# Antibody substitutions against glycine cleavage system H protein

Our target is glycine cleavage system H protein: MLKYTEEHEWLNVEGDIATIGITQHAATQLGDLVFVELPKIGASLKKGAAAAVVESVKTASDVYAPLDGSVVEINQPVADDPTIISADPLGRGWLYKLRVANLADLDGFLDEAAYANLIA

We start from this antibody Fv, with its heavy (HC) and light (LC) chains each numbered sequentially: VH: EVQLVQSGAEVKKPGSSVKVSCKASGYTFTSRNRHWVRQAPGQGLEWIGEILIHTVDTKYNQKFKDRATLTVDKSTSTAYMELSSLRSEDTAVYYCARFPGKLLADEPEVWGQGTLVTVSS VL: DIQMTQSPSSVSASVGDRVTITCKASQSIRKNLAWYQQKPGKSPKLLIYKTGNLQSGVPSRFSDSGSGTDFTLTISSLQPEDFATYFCQQDYEYPYTFGGGTKVEIK

Co-folded model of the target and the binder:
Amino acid sequence: MLKYTEEHEWLNVEGDIATIGITQHAATQLGDLVFVELPKIGASLKKGAAAAVVESVKTASDVYAPLDGSVVEINQPVADDPTIISADPLGRGWLYKLRVANLADLDGFLDEAAYANLIA
Amino acid sequence: EVQLVQSGAEVKKPGSSVKVSCKASGYTFTSRNRHWVRQAPGQGLEWIGEILIHTVDTKYNQKFKDRATLTVDKSTSTAYMELSSLRSEDTAVYYCARFPGKLLADEPEVWGQGTLVTVSS
Amino acid sequence: DIQMTQSPSSVSASVGDRVTITCKASQSIRKNLAWYQQKPGKSPKLLIYKTGNLQSGVPSRFSDSGSGTDFTLTISSLQPEDFATYFCQQDYEYPYTFGGGTKVEIK
Repeated sequence: MLKYTEEHEWLNVEGDIATIGITQHAATQLGDLVFVELPKIGASLKKGAAAAVVESVKTASDVYAPLDGSVVEINQPVADDPTIISADPLGRGWLYKLRVANLADLDGFLDEAAYANLIA
Repeated sequence: EVQLVQSGAEVKKPGSSVKVSCKASGYTFTSRNRHWVRQAPGQGLEWIGEILIHTVDTKYNQKFKDRATLTVDKSTSTAYMELSSLRSEDTAVYYCARFPGKLLADEPEVWGQGTLVTVSS
Repeated sequence: DIQMTQSPSSVSASVGDRVTITCKASQSIRKNLAWYQQKPGKSPKLLIYKTGNLQSGVPSRFSDSGSGTDFTLTISSLQPEDFATYFCQQDYEYPYTFGGGTKVEIK
């Protein structure tokens, strides 16, 4: 089940591994992406730290870590071709995977209905 | 347009508390965060903290963590900032604001008009 | 906390002058810097966000540049209504912090 942040990130959690990406709403609002910087595998991230950068022709934006954890995987294909994110942000356009430091932190996110209300 | 309307000026004695309100109004419901910032007379701006309207999650400047309390009333779209154990150096104009999101700057920044809080004996 | 050091503290200039204000962060904030204008008795007004992004309704004579730690705000041709105090602000990490301000006075 997907979880969401107020900063337009999605999380898909399986065990203690969270897959992180940007929402369809964010991808639509940003438009075609031309550059993506992903975090370094092994990096230790704190909630609110800049984890990735996505850049359109108009502006660059930081994607922040939604919780504490360590980076265990990155989606190198989207760094090679950022348009994958624009085309399929919830599927092939995932950004990185985080090993969650504290599983209790997973309780603090929006469900799909709450996120739909946020962007209405 | 979204507007943030704050409660009126207050005069307080040292050691007391103040609670400033910040009501959102306007055509479009777009407000997802409230930041609180103060400005002492003739001084710069100081960030107090942030509350997210939907999740009620808070972040505080450590300087204020033990004295400031940020709350919301979702039914009235009103945010509150309470500052306790007031001292004369807490005399300032207190602002509420909505800041743009970090990933998307998809909503205009809005500031309340400010609330003068004067702390004197 | 990230300290924001702003200079000069004041500048006196004539209508039509080019004015440049600088802001330095104590550590890299990438492009996560905003510029505000504040007139006496008024709330701050956002001019530029995320370095390079002019807020809607702000005149094009306002621009900024920078990345990392060193940033500038430029007013290309000062107008009478630009008399105000200007602040930079980082939103890269909590707590958000502001520069000390630059008062622009019209000669």

Every structure and binding outcome here is computed, and none has been checked by experiment.

## 1. HC L104R

For binding to the target, HC L104R is predicted to be harmful. In our template, the best design so far, this CDR-H3 leucine rests against target H8, A26, Q29 and L30. Arginine leaves the binding geometry uncertain, perhaps because a long, charged side chain suits this partly nonpolar patch poorly. We keep leucine.

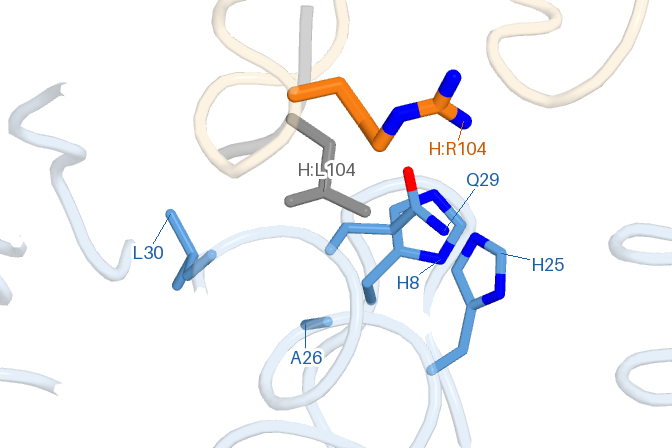
HC L104R, with the old side chain in gray, the new one in orange and target H8, A26, Q29 and L30 in blue. Dashes in these pictures mark polar contacts in a single prediction; the text follows the consensus of the predictions, so the two can differ.

## 2. HC L103W and LC R30Y

The design with HC L103W and LC R30Y is modelled as a worse binder than the template. HC L103 nestles against target H8 and I22, while LC R30, in CDR-L1, forms salt bridges with target E37 and D62. No reliable complex emerges, so we cannot separate added bulk from lost charge. We take neither substitution.

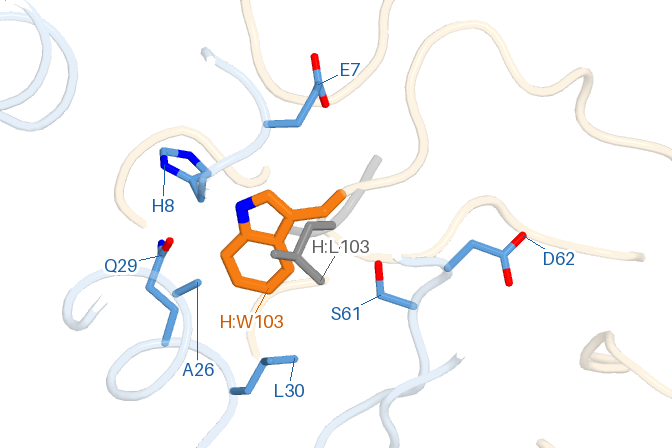
HC L103W beside target E7, H8, S61 and D62.

## 3. HC R32E and LC R30A

With the template as our baseline, combining HC R32E and LC R30A lowers predicted affinity. HC R32, in CDR-H1, hydrogen-bonds to target H8 and leans on target L118. The new contacts are unresolved, but removing both arginines and adding a glutamate plausibly works against an acidic target surface. The template stands.

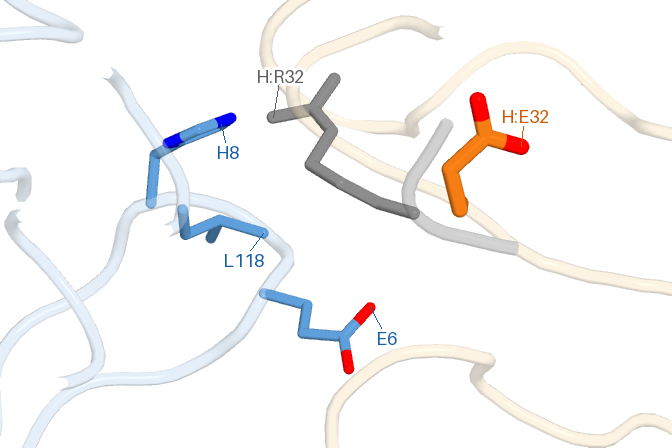
HC R32E with target E6, H8 and L118.

## 4. HC K102F and HC E107V

Should the binder carry HC K102F and HC E107V, we expect its affinity to fall. Both sit in CDR-H3. HC K102 lies against target E7 and Y64, with a backbone hydrogen bond to that glutamate, whereas HC E107 has no lasting target contact. This design cannot be placed with confidence, and we set it aside.

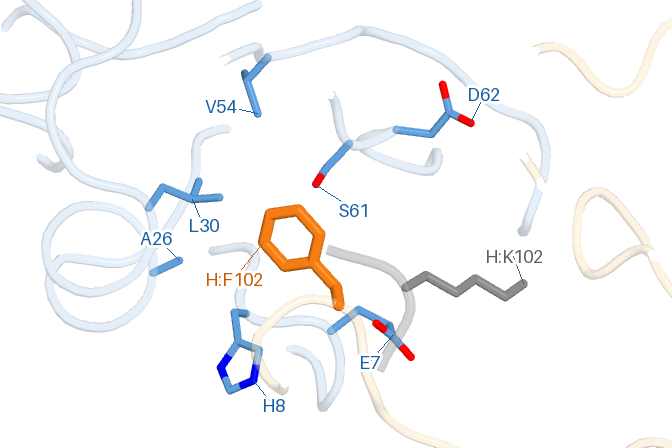
HC K102F, laid onto the template's pose, with target E7, H8, S61 and D62.

## 5. HC K102F

Now take HC K102F alone: this design binds worse, according to the prediction. Again we get no dependable structure, but phenylalanine is evidently enough to do harm. We can infer that a flexible, positive side chain better suits the neighborhood of target E7, and lysine stays.

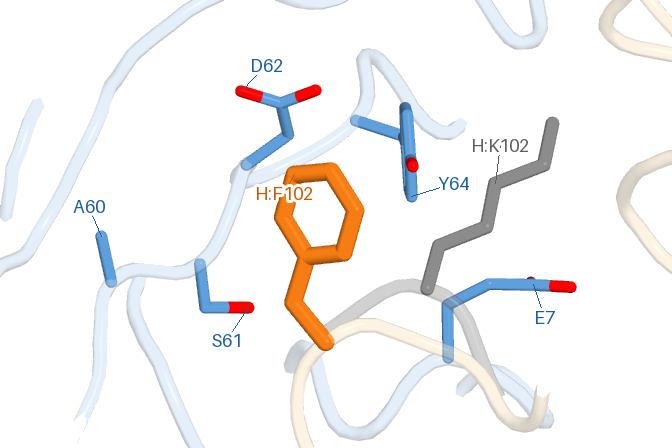
HC K102F near target E7, D62 and Y64.

## 6. HC L104Y

For target binding, HC L104Y is computed to be harmful. Tyrosine's contacts are uncertain, but like arginine it is larger and more polar than leucine. The patch around target A26 and L30 seems to prefer a compact hydrocarbon, so we leave the template alone.

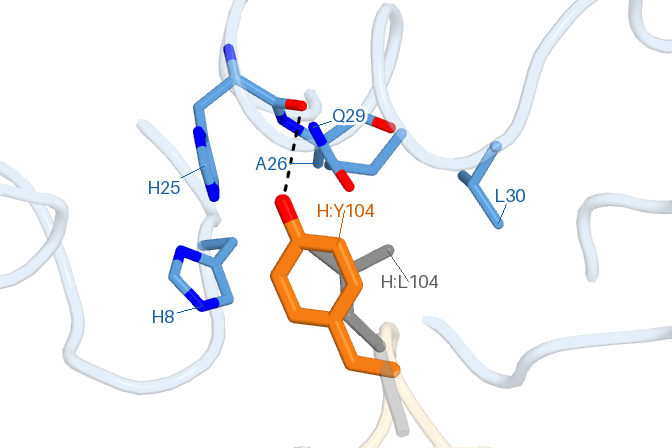
HC L104Y with target H8, A26, Q29 and L30.

## 7. HC K59L and HC L103G

The design with HC K59L and HC L103G is predicted to be about as good a binder as the template. In CDR-H2, leucine removes a positive charge near target K47 and makes no steady contact itself. Glycine gives up HC L103's packing and its backbone hydrogen bonds to target E7 and S61, forming one to target Y64 instead.

Notice that the binder shifts. HC L104 now reaches target I22 and S61, while HC D57 loses its salt bridge to target K47. Gains and losses may cancel, and we keep the template.

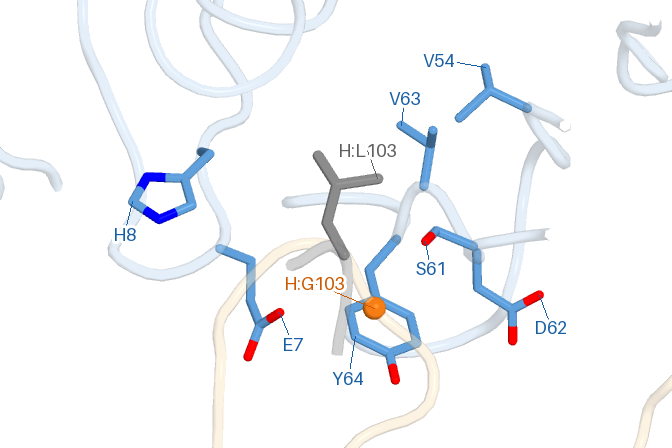
HC L103G among target E7, H8, S61 and Y64.

## 8. HC L103N and LC N32F

Relative to the template, HC L103N with LC N32F lowers computed affinity. The first puts a polar amide where leucine meets target I22. The second removes the CDR-L1 amide that hydrogen-bonds to target D62. Either could be responsible, no trustworthy structure helps us choose, and neither goes forward.

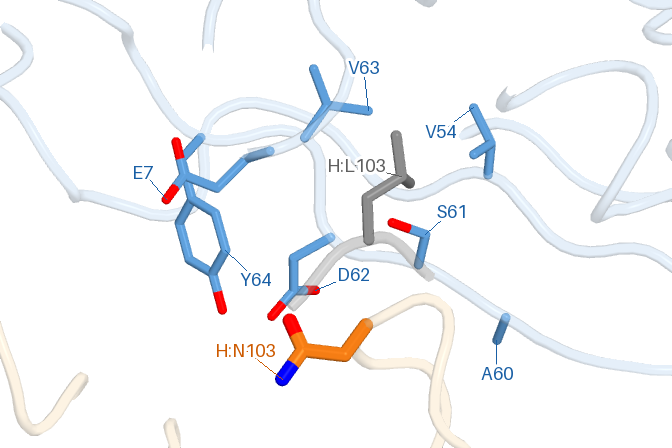
HC L103N near target E7, S61, D62 and Y64.

## 9. HC L52K and HC G101S

Give the binder HC L52K and HC G101S, and its affinity is expected to rise. In CDR-H2, leucine only grazes target E6, whereas lysine settles against it, bringing positive charge to an acidic loop. In CDR-H3, glycine hardly reaches target E7, while serine presses against it and hydrogen-bonds to target H8. However, HC K102 loses its packing against target E7, and HC L103 its backbone hydrogen bond there. We cannot divide the credit from this comparison, and both substitutions enter the template.

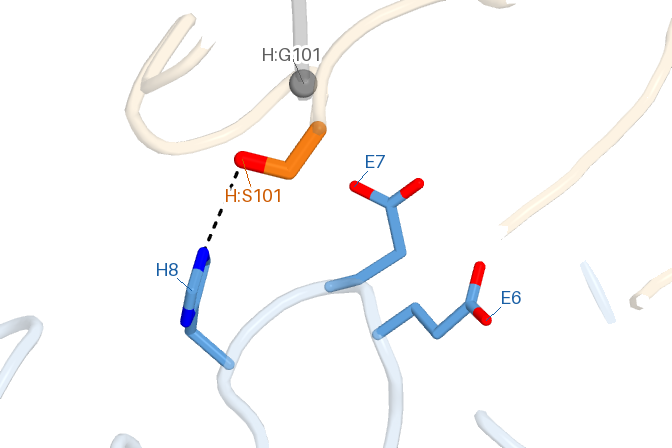
HC G101S beside target E6, E7 and H8.

## 10. LC K50Q

The LC K50Q design binds far worse, the prediction tells us. This CDR-L2 lysine donates a hydrogen bond to target S61, and with glutamine the complex is poorly defined. Glutamine can donate hydrogen bonds too, so lysine's reach or charge may be what matters. We retain it.

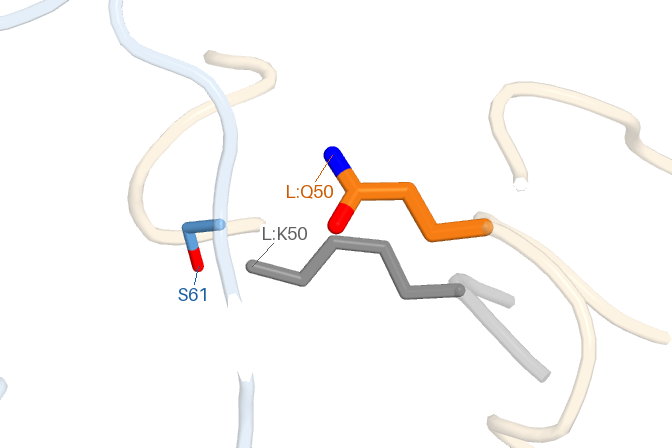
LC K50Q with target S61.

## 11. HC K102L and LC R30K

For binding, HC K102L together with LC R30K is predicted to be very harmful. In the template, HC K102 contacts target E7 and Y64, and LC R30 adds packing against target V53 to its salt bridges. The new arrangement is uncertain. Leucine drops a charge, while lysine keeps one but lacks arginine's broad hydrogen-bonding tip. Either may matter, and we take neither.

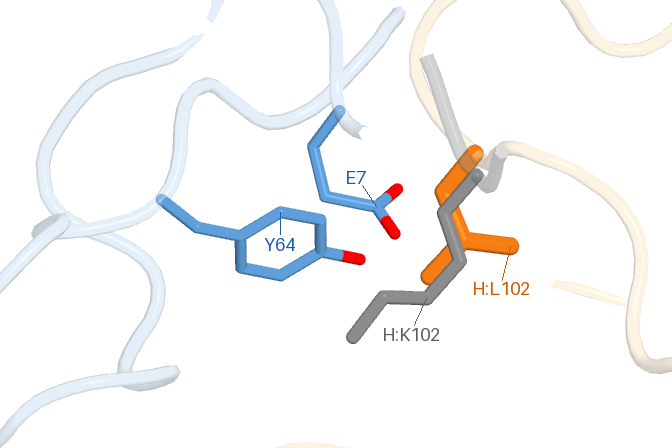
HC K102L beside target E7 and Y64.

## 12. HC K102Y

The HC K102Y design is modelled as a far worse binder than the template. We might imagine its ring stacking on target Y64, but no convincing complex appears. Phenylalanine, leucine and tyrosine all lack lysine's charge and slender shape, which suggests a shared problem. Lysine stays.

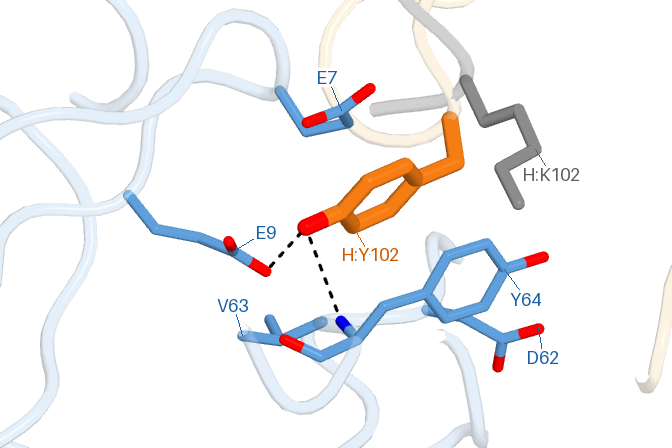
HC K102Y with target E7, E9, D62 and Y64.

## 13. HC L104D and LC N32H

Against the template, HC L104D plus LC N32H sharply lowers predicted affinity. With the new contacts unresolved, we can only reason from the old ones. Aspartate would bring charge to the patch at target A26 and L30, and histidine might disturb the hydrogen bond to target D62. We drop both.

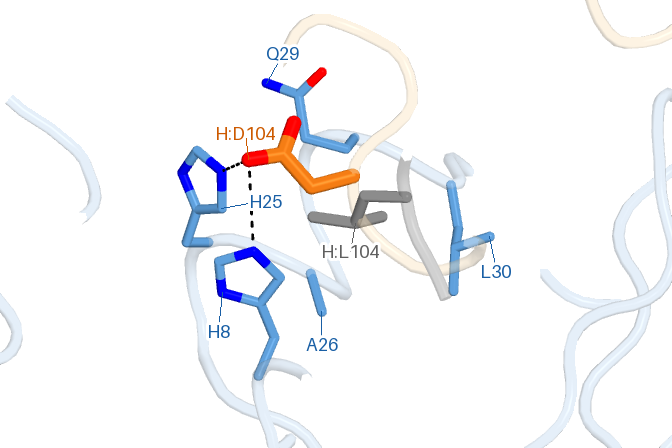
HC L104D near target H8, A26, Q29 and L30.

## 14. HC S101G

Should the binder carry HC S101G, its computed affinity rises. Glycine surrenders serine's hydrogen bond to target H8 and only brushes target E7. In exchange, HC R32 regains its hydrogen bond to target H8, and HC H54 leaves target L110 and A114 for packing and a backbone hydrogen bond at target E6. Glycine may let the neighboring loops settle better.

This is our new template. It differs from the start only by HC L52K, so we can now credit that lysine with the gain in design 9.

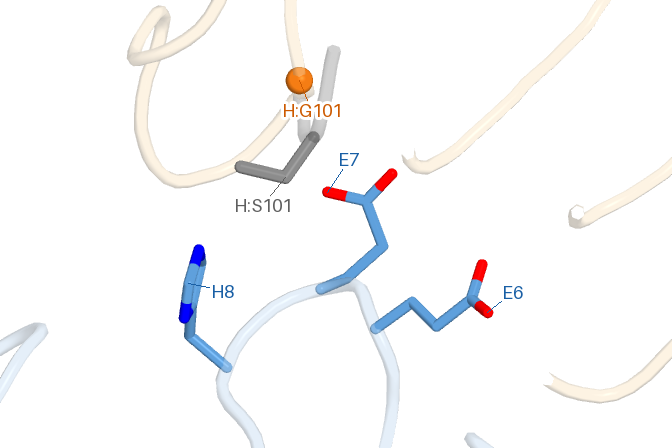
HC S101G with target E6, E7 and H8.

## 15. HC F29K and HC K59Y

The design with HC F29K and HC K59Y binds better, by prediction. In CDR-H1, phenylalanine has no stable target contact, and lysine just skims target N117 and L118. HC K59 lies along target K47 and hydrogen-bonds to its backbone; tyrosine keeps only the packing. Meanwhile, HC K52 stops packing against target E6. A neutral ring may be a better neighbor for the target's lysine, but neither substitution is tested alone. Both join the template.

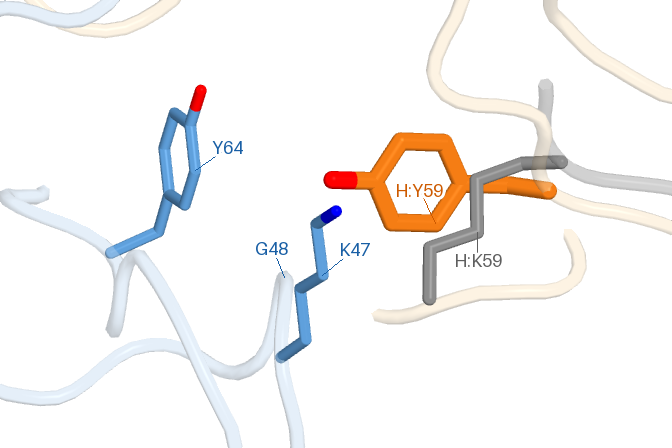
HC K59Y beside target K47, G48 and Y64.

## 16. LC N32Y

For target binding, LC N32Y is computed to be very harmful. Yet tyrosine hydrogen-bonds to target D62, as asparagine does, and also rests against it. LC K50 gains a hydrogen bond to the backbone of target A60, while LC Y92 loses contact with target A50. These changes do not readily explain so large a drop. We keep asparagine.

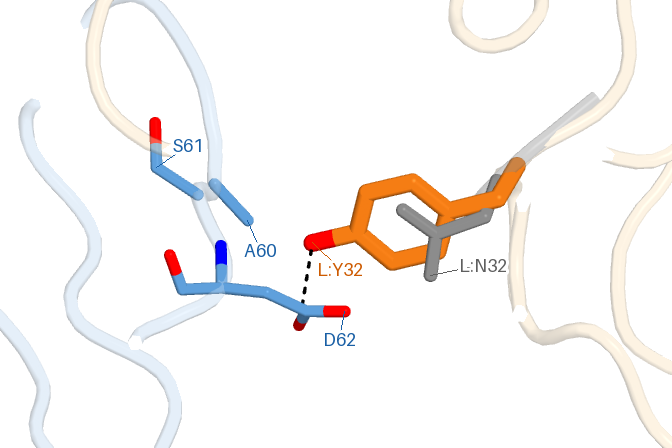
LC N32Y near target A60, S61 and D62.

## 17. HC P108E

With the template as baseline, HC P108E raises predicted affinity. Neither residue at this CDR-H3 position steadily touches the target. Elsewhere, HC T55 gains a backbone hydrogen bond to target E6, and LC R30 loses its salt bridge to target E37. Replacing proline may relax the loop, though the contacts leave the cause open. We carry glutamate forward.

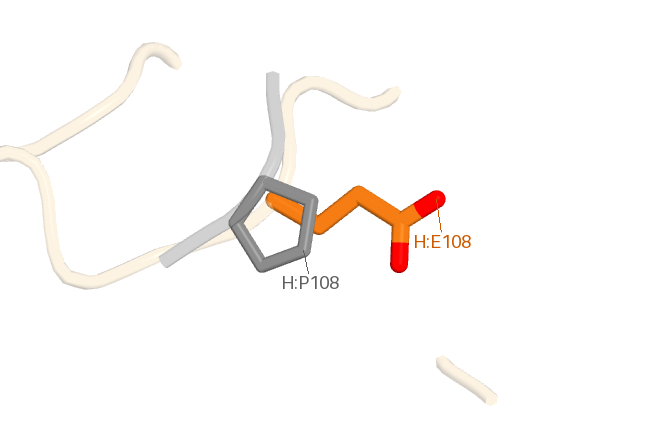
HC P108E, with no target residue close enough to draw.

## What this target wants

Our best is design 17, which carries HC F29K, L52K, K59Y and P108E and is predicted to bind far better than the start, with a confidently modelled interface.

Here is its sequence: VH: EVQLVQSGAEVKKPGSSVKVSCKASGYTKTSRNRHWVRQAPGQGLEWIGEIKIHTVDTYYNQKFKDRATLTVDKSTSTAYMELSSLRSEDTAVYYCARFPGKLLADEEEVWGQGTLVTVSS VL: DIQMTQSPSSVSASVGDRVTITCKASQSIRKNLAWYQQKPGKSPKLLIYKTGNLQSGVPSRFSDSGSGTDFTLTISSLQPEDFATYFCQQDYEYPYTFGGGTKVEIK

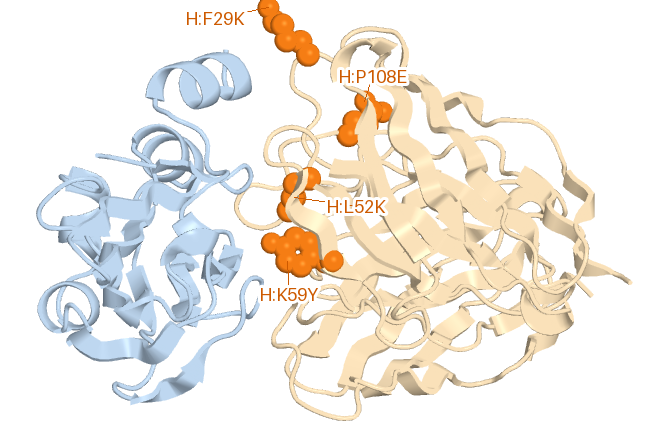
The final complex, with the target in pale blue, the binder in pale orange and side chains that differ from the start as orange spheres.

So what do the predictions favor? At the center, they favor a CDR-H3 with glycine at HC 101, lysine at HC 102 against target E7 and Y64, and leucine at HC 104 against target H8, A26, Q29 and L30. HC L103 covers target H8 and I22, although glycine is tolerated there alongside HC K59L, with a shifted pose.

Around that center, they favor complementary charges and well-placed hydrogen bonds. In the final model, HC K52 forms a salt bridge with target E7, while HC R32, H54 and T55 engage target E6. Target K47 meets both the negative charge of HC D57 and the ring of HC Y59. The light chain offers LC R30 and the small amide of LC N32 to target D62, and LC K50 to target S61. Away from direct contact, glutamate is preferred to proline at HC 108.

The predictions steer us away from aromatic rings at HC 102, bulky or charged residues at HC 104, larger side chains at LC 32 and glutamine at LC 50. They also caution against choosing a side chain just because it touches more of the target: serine at HC 101 and tyrosine at LC 32 both do, and in each case the smaller residue gives better predicted binding.